The binder covered a sheet of strands and the adjoining loops on its target, a Brassica protein containing a replication protein A 70 kDa DNA-binding subunit B/D first OB fold domain. On this surface, exposed tryptophans lay among charged and polar side chains.

Target sequence: MAISRVFFSDLKTGKCSSVVEARLLRYWEARNVKRGWELMWVDMLLVDVNATMMQATISAHRVPRYQERLTAGAMYSMADFDVARCAQNFRLCDSSLMIRFNESTSFDEIDDRSLRCLRKHSGSVTSRS

Starting minibinder, 72 residues: ENEPTLKVYDFDPDKGVIFAIIIKKDGGEYDLIMHTYTKEEAEAIKNSPELQQFIIDYFEEQYELHKDDFLQ

Predicted complex (target, then binder):
């Protein structure tokens, strides 16, 4: 029953079956204006507990599985995704990698451990993009 | 030559400002609908040609990554 948990800095290209816990900072949609705003993909910016940012992308045909559950600021457990190289000149963050959701990818909201700590200390979440 | 434009669609307290950059590529027009940006962030993007160009370049890279999934 041991689940292999890793950080974004541990990722390498290829399929990842390990679990990463991350906060969803932002997401956005690409749509085709001239075809009735047909969805083309969804992109996300994520941050793990070590403050490493990672971008992720979901092709349109997979989006309905996740779209109603995307909440900016929420924490997620994610596993079973593909990792690919991200072009240096057009990255949203410092990572040279990006995550691509595949047919097996899990992305499930979990308790916000940082917010629980911040509530106890009366702090607020700081995000950057 | 195709010139991108930035258009603000709406303000929603729960989703932030919804806006788009209209990009012409391969005979079509496309936009990127932004969620979770505050009004202040959206105005900053609107007022920064450099940030707009970065967003356009990013969109074009993502378009190439996904185009085989939607160009049929």
């Amino acid at each position: 029953m041991a689940i292999s948990r890793v950080f974004f800095s541990d990722l390498k290209t290829g399929k990842c079956s390990s679990v990463v816990e991350a906060r969803l900072l932002r997401y956005w949609e690409a749509r085709n204006v001239k075809r009735g705003w047909e969805l083309m993909w969804v992109d996300m910016l994520l941050v793990d507990v070590n403050a490493t940012m990672m971008q992720a992308t979901i092709s349109a045909h997979r989006v309905p599985r996740y779209q109603e559950r995307l909440t900016a600021g929420a924490m997620y457990s994610m596993a079973d995704f593909d990792v690919a190289r991200c072009a240096q000149n057009f990255r949203l963050c410092d990572s040279s990698l990006m995550i691509r959701f595949n047919e097996s990818t899990s992305f499930d909201e979990i308790d916000d451990r940082s917010l629980r700590c911040l509530r106890k200390h009366s702090g607020s979440v700081t995000s950057r993009s | 030559e195709n010139e991108p434009t930035l258009k603000v669609y709406d303000f929603d307290p729960d989703k932030g400002v919804i806006f788009a950059i209209i990009i012409k590529k391969d005979g079509g027009e496309y936009d990127l609908i932004m969620h979770t940006y505050t009004k202040e962030e959206a105005e900053a993007i609107k007022n920064s040609p450099e940030l707009q160009q970065f967003i356009i370049d990013y969109f074009e890279e993502q378009y190439e990554l996904h185009k085989d999934d939607f160009l049929q």

Every structure and binding outcome described here was predicted by computer rather than measured.

## Variant 1: Y37L/D57P

In the starting binder, loop residue Tyr37 rested against target Arg26, and Asp57 in helix 2 against target Phe90. Replacing both was predicted to be tolerated, without gain, so the starting design remained the current lead. Leu37 only grazed the arginine, while Pro57 still met the phenylalanine. Neither original side chain seemed essential in this setting.

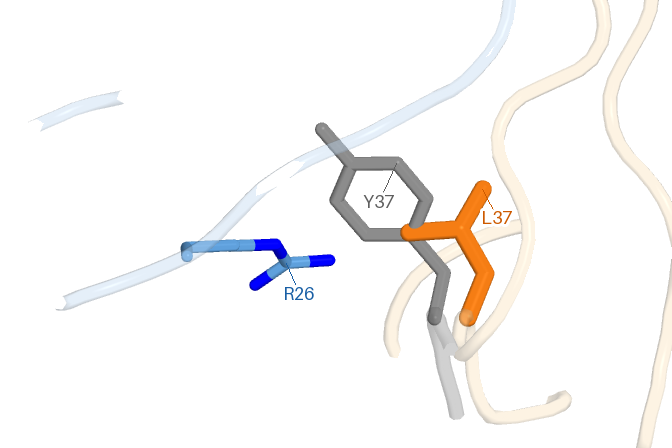
Y37L beside target Arg26, with the old binder overlaid on the new pose (old side chain gray, new orange, target blue). Dashes in these pictures mark polar contacts in a single prediction; the description keeps to bonds found in a majority of the models.

## Variant 2: Y63K

Tyr63 in binder helix 2 lay against target Trp41. With lysine there, the variant was predicted to bind more weakly and was dropped. It could not be placed reliably on the target; a flexible, charged chain was probably a poor substitute for a ring beside tryptophan.

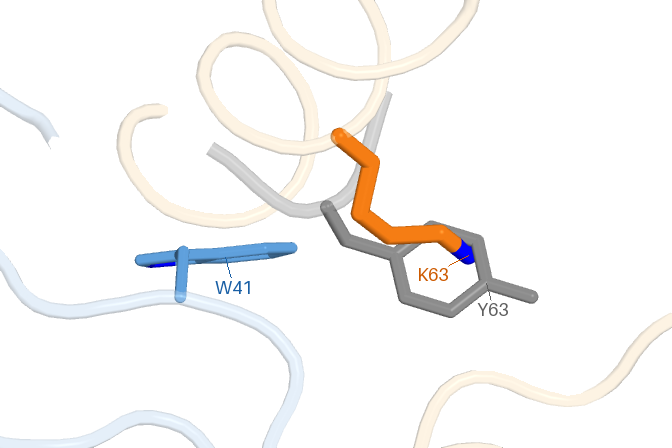
Y63K beside target Trp41.

## Variant 3: I33K

Binder Ile33, in strand 3, touched target Arg31 and Trp37. Lysine was predicted to impair binding severely and was not kept. No dependable arrangement emerged, possibly because this design could not accommodate a positive charge near the arginine.

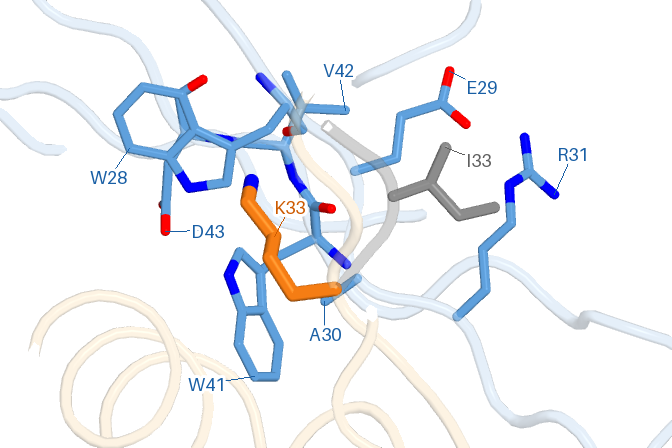
I33K overlaid on the earlier pose, near target Glu29, Arg31 and Trp41.

## Variant 4: F54K/Q62Y

In binder helix 2, Phe54 contacted target Phe90, Arg91 and Leu92, while Gln62 touched target Trp41 and hydrogen-bonded to target Asp43. The double mutation was predicted to be highly damaging and was discarded. The binder's placement became uncertain. Lost aromatic packing, crowding by tyrosine, or both could have been responsible.

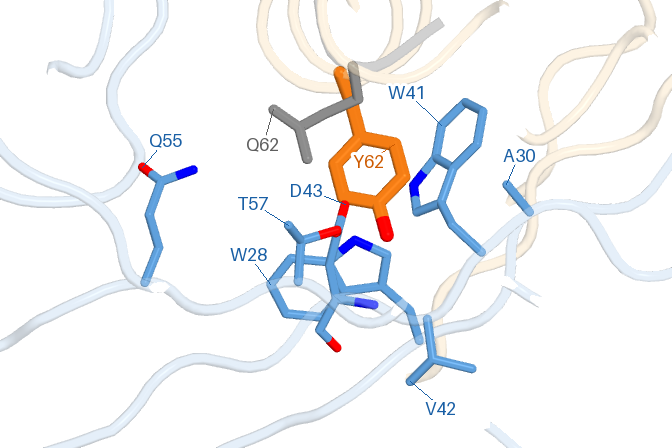
Q62Y overlaid on the earlier pose, near target Trp41, Asp43 and Gln55.

## Variant 5: I33K/Y58F

Binder Ile33, beside target Arg31 and Trp37, was mutated together with Tyr58 in helix 2, which touched target Trp28 and Leu92 and hydrogen-bonded to target Asp43. The variant was predicted to bind far more weakly than the current lead and had no reliable placement. I33K alone had behaved similarly, so little could be inferred about Y58F.

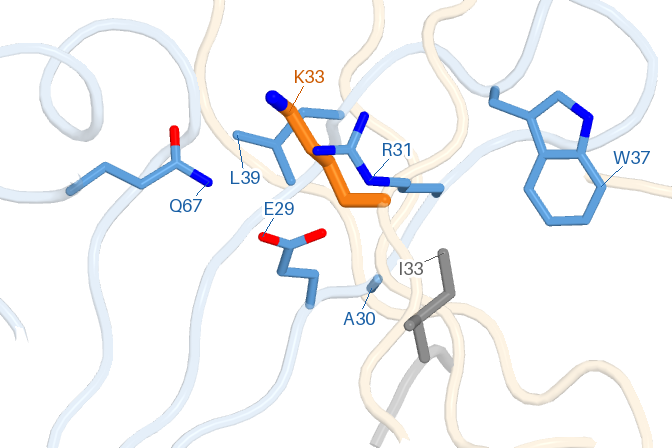
I33K overlaid on the earlier pose, near target Glu29, Arg31 and Trp37.

## Variant 6: Y9F

Tyr9 in binder strand 1 leaned on target Trp37. Removing its hydroxyl left predicted binding about the same, and the current lead stood. Phe9 made no lasting contact, and the binder shifted: its strand 3 lost packing against target Trp28, Glu29 and Arg31 but gained it against target Val33, Trp37 and Met40. These changes may have offset one another.

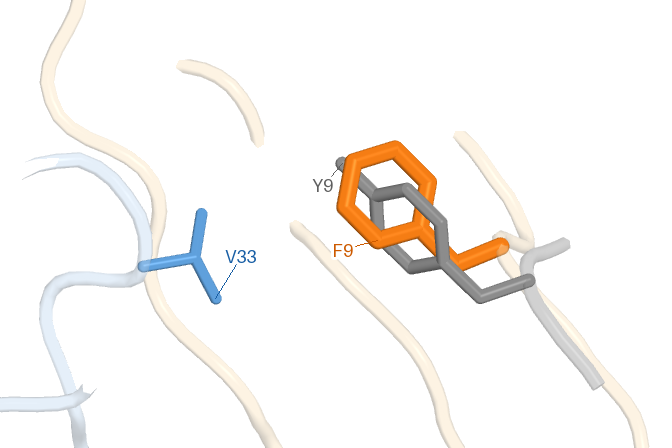
Y9F with target Val33, the old binder overlaid on the new pose.

## Variant 7: T36G/D57E

Binder Thr36, in the loop after strand 3, only brushed target Arg26 and Tyr27, while binder Asp57 lay against target Phe90. Together the mutations were predicted to improve binding greatly, and this variant became the current lead.

Gly36 lightly touched target Leu25, Arg26 and Ala72, and Glu57 had no consistent partner. The gains appeared along strand 3: the backbone of binder Gly27 hydrogen-bonded to target Lys34, binder Glu29 met target Val33, and binder Asp31 hydrogen-bonded to target Trp37. Binder Tyr9 lost contact with target Trp37, as did binder Phe54 with target Arg91. Small, flexible glycine may have let the strand settle against the target's sheet, although neither mutation was tested alone.

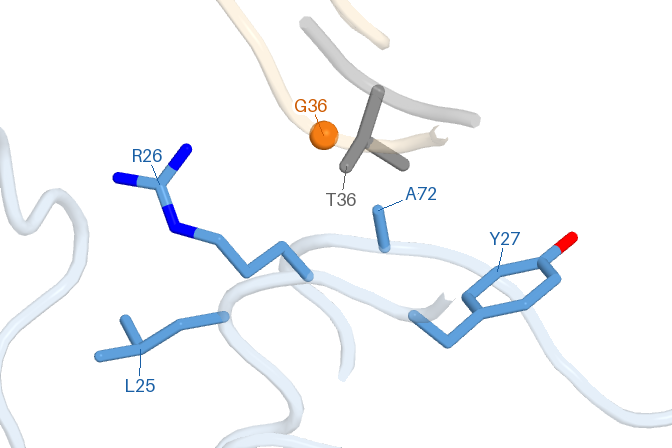
T36G beside target Leu25, Arg26, Tyr27 and Ala72.

## Variant 8: Y37Q

In the current lead, binder Tyr37 contacted target Arg26 and Trp28, hydrogen-bonding to the latter. Glutamine was predicted to be damaging and was not adopted. It retained only the arginine contact, and binder Glu61 lost contacts with target Asn89 and Phe90. The tyrosine's reach to the tryptophan, absent at the start, may explain why it mattered now although leucine had been tolerated earlier.

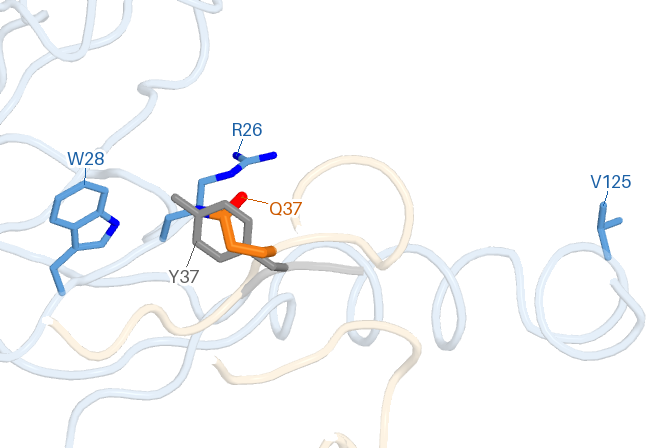
Y37Q beside target Arg26, Trp28 and Val125.

## Variant 9: Y58F

Binder Tyr58 hydrogen-bonded to target Asp43 and nestled against target Phe90 and Leu92. Phenylalanine was predicted to be tolerated but did not displace the current lead. Its ring touched those residues along with target Trp28 and Arg91, suggesting that aromatic packing counted for more than the hydroxyl.

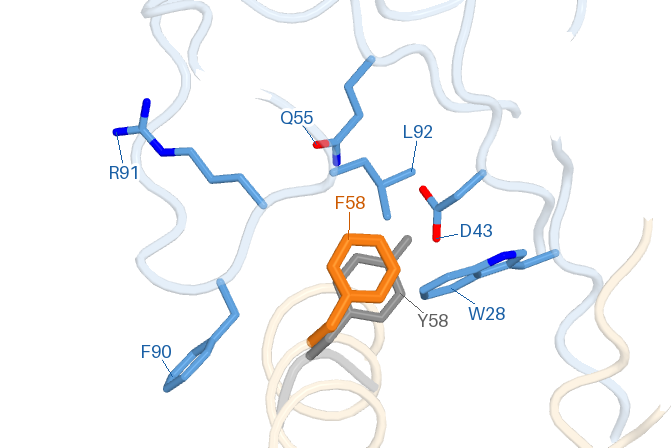
Y58F among target Trp28, Asp43, Phe90, Arg91 and Leu92.

## Variant 10: I33K

Binder Ile33 now lay against target Arg31 and shared a backbone hydrogen bond with target Glu29. With lysine added to T36G/D57E, the variant was predicted to bind far more tightly and became the current lead.

Lys33 kept the backbone bond but sat near the like-charged arginine. Binder Phe59 gained contact with target Met40, while binder Asp31 lost its contact with target Val33 and its hydrogen bond to target Trp37. These contacts did not explain the gain. The reversal from variant 3 showed how strongly a mutation's predicted effect could depend on the surrounding sequence.

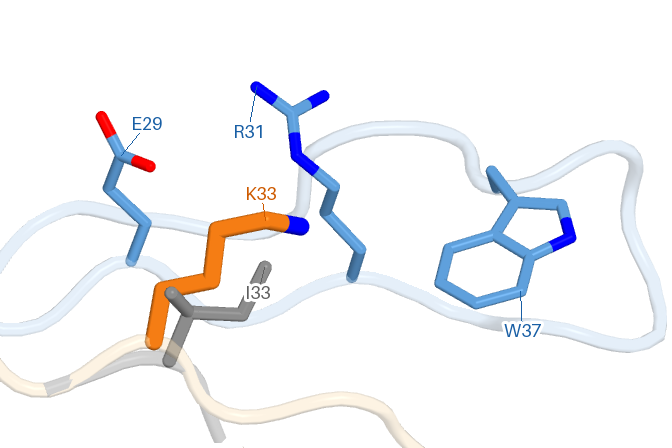
I33K beside target Glu29, Arg31 and Trp37.

## Variant 11: Q62N/Q72E

Binder Gln62 touched target Trp41 and hydrogen-bonded to target Asp43 and Gln88; the binder's terminal Gln72 skimmed target Arg35. Mutating both was predicted to impair binding greatly, and neither change was kept. Asn62 lost the aspartate, Glu72 had no stable partner, and binder His66 lost its hydrogen bond to target Thr57. Asparagine was plausibly too short, though Q72E may have contributed.

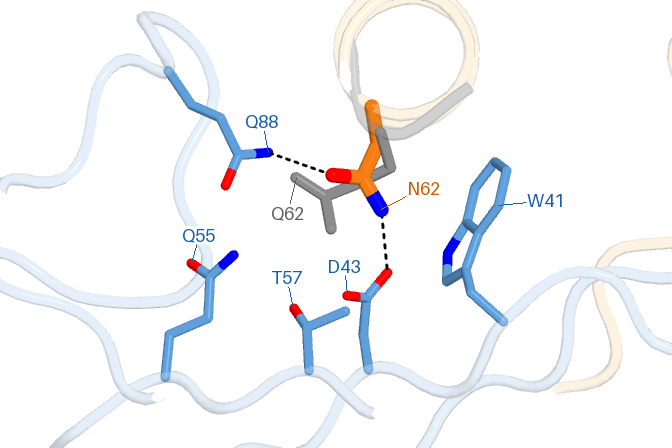
Q62N among target Trp41, Asp43, Thr57 and Gln88.

## Variant 12: E29Y/F54Y

Binder Glu29 in strand 3 touched target Val33 and Lys34, pairing backbones with the valine, while binder Phe54 met target Phe90. Tyrosines at both positions were predicted to be neutral and were not carried forward. Those contacts persisted, as backbone pairing and ring packing might be expected to, and Tyr54 added a hydrogen bond to the backbone of target Arg91 without evident benefit.

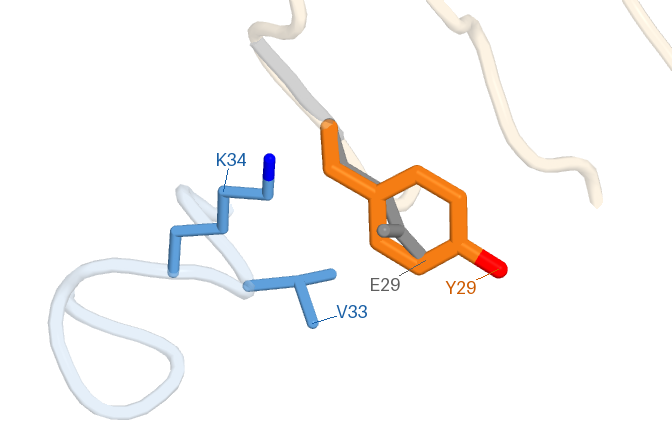
E29Y beside target Val33 and Lys34.

## Variant 13: Q62M

Binder Gln62, which bridged target Asp43 and Gln88 with hydrogen bonds, was mutated alone. The variant was predicted to bind more weakly and was set aside. Met62 fitted against target Trp41, Asp43 and Thr57 but made neither bond, and binder Glu61 lost contacts along target Gln88 to Phe90. The site apparently favored a polar amide over similar nonpolar bulk.

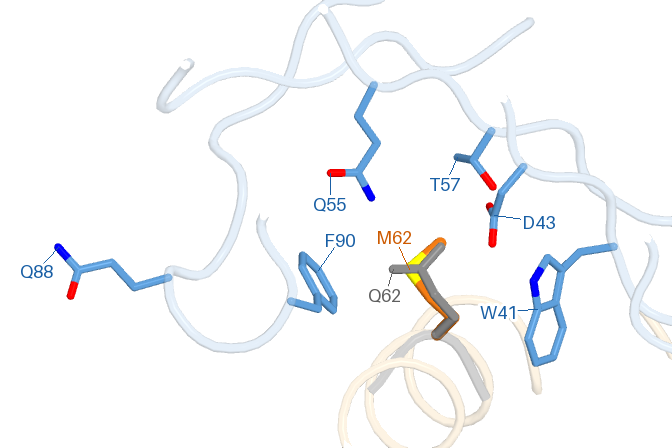
Q62M among target Trp41, Asp43, Thr57 and Gln88.

## Variant 14: L51M

Leu51 in binder helix 2 made only glancing contact with target Arg128. Methionine was predicted to be tolerated, leaving the current lead in place. It found no steady partner, consistent with a peripheral position.

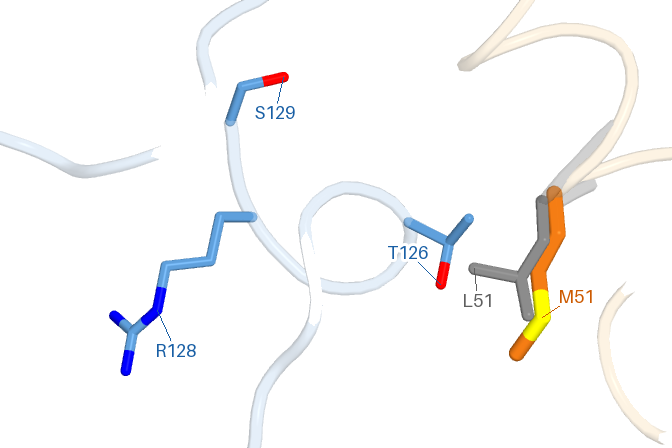
L51M near target Thr126, Arg128 and Ser129.

## Variant 15: M34V

Met34 in binder strand 3 rested on target Trp28. Valine was predicted to be severely damaging and was rejected. It still touched the tryptophan, so the contacts alone did not explain the loss. A short, branched side chain may have covered the ring less well than pliable methionine.

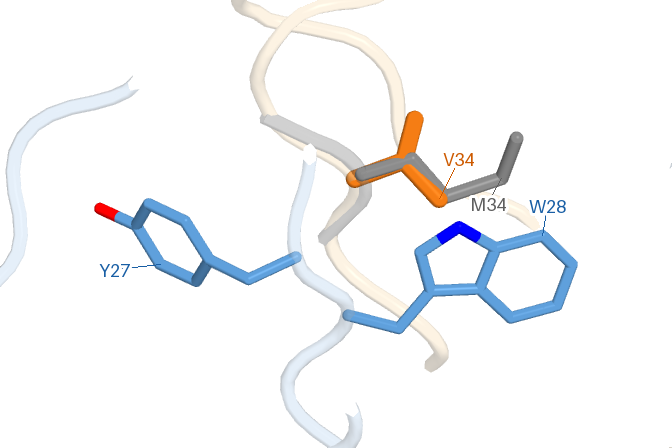
M34V beside target Tyr27 and Trp28.

## Variant 16: K33R/Y58R

Binder Lys33 paired backbones with target Glu29 near target Arg31, while binder Tyr58 sat among target Trp28, Asp43, Phe90, Arg91 and Leu92. The two arginines were predicted to impair binding and were not retained. Arg33 behaved like lysine. Arg58 formed a salt bridge with target Asp43 and hydrogen bonds to target Gln55 and Gln88, but left target Trp28 and Arg91. Polar bonds perhaps failed to repay the lost ring, although the mutations were not separated.

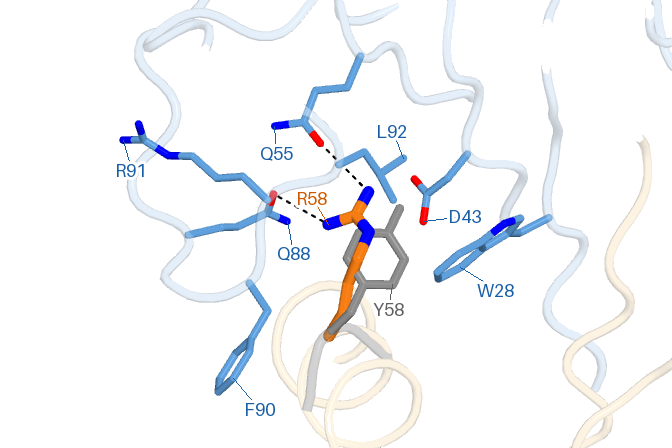
Y58R among target Trp28, Asp43, Gln55, Gln88 and Phe90.

## Variant 17: G36T/L71I

The backbone of binder Gly36 hydrogen-bonded to target Arg26, and Leu71 in the binder's tail grazed target Arg35. This variant was predicted to bind far more weakly than the current lead. Thr36 hydrogen-bonded to the backbone of target Leu25 and touched target Arg26 and Ala72, while Ile71 had no lasting contact. Binder Ile55 lost its packing against target Trp28, as did binder Glu61 against target Asn89. Threonine may have unseated the binder, in keeping with variant 7, but again position 36 was not changed alone.

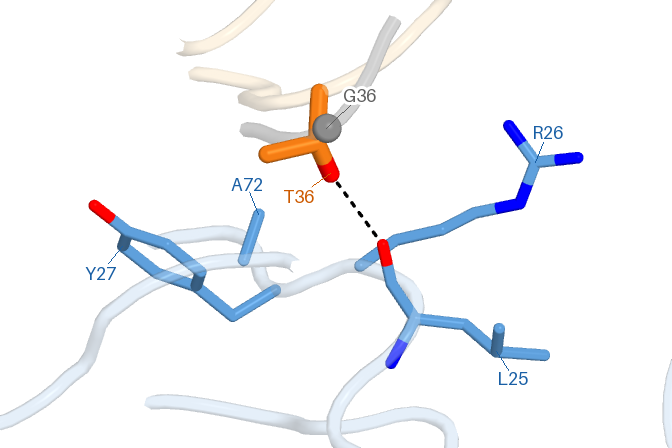
G36T beside target Leu25, Arg26, Tyr27 and Ala72.

## What the predictions favored

The best design was variant 10, carrying I33K/T36G/D57E. It was predicted to bind far more tightly than the starting design, through a confidently modelled interface.

Final sequence: ENEPTLKVYDFDPDKGVIFAIIIKKDGGEYDLKMHGYTKEEAEAIKNSPELQQFIIEYFEEQYELHKDDFLQ

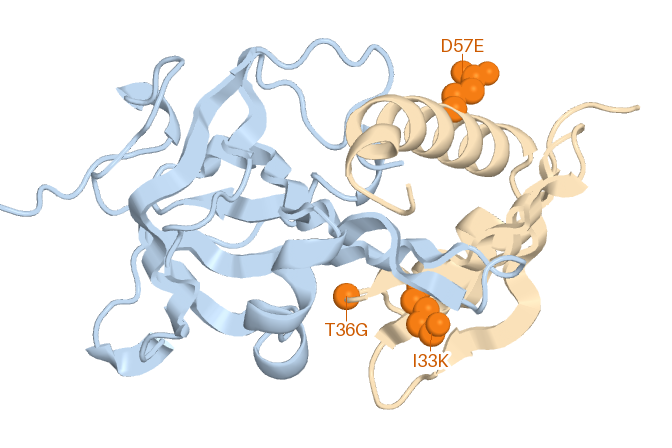
The final complex, with the target pale blue, the binder pale orange and the side chains changed by I33K/T36G/D57E as orange spheres.

The predictions favored a binder strand paired backbone to backbone with target Tyr27, Glu29, Arg31 and Val33, alongside a helix covering target Trp28, Trp41 and Phe90. In the binder's strand and following loop, they favored methionine at 34 and tyrosine at 37 against target Trp28, and probably glycine at 36. Lysine at 33 was advantageous only with T36G/D57E present.

On the binder's helix, they favored glutamine at 62 to reach target Asp43 and Gln88, tyrosine at 63 against target Trp41, and probably aromatic rings at 54 and 58, where the hydroxyl seemed optional. Binder positions 9, 29 and 51 accepted the substitutions tried. The predictions argued against replacing the helix's interface rings with charged side chains, shortening Met34, making position 62 shorter, bulkier or nonpolar, and assuming that a mutation would act alike in every background.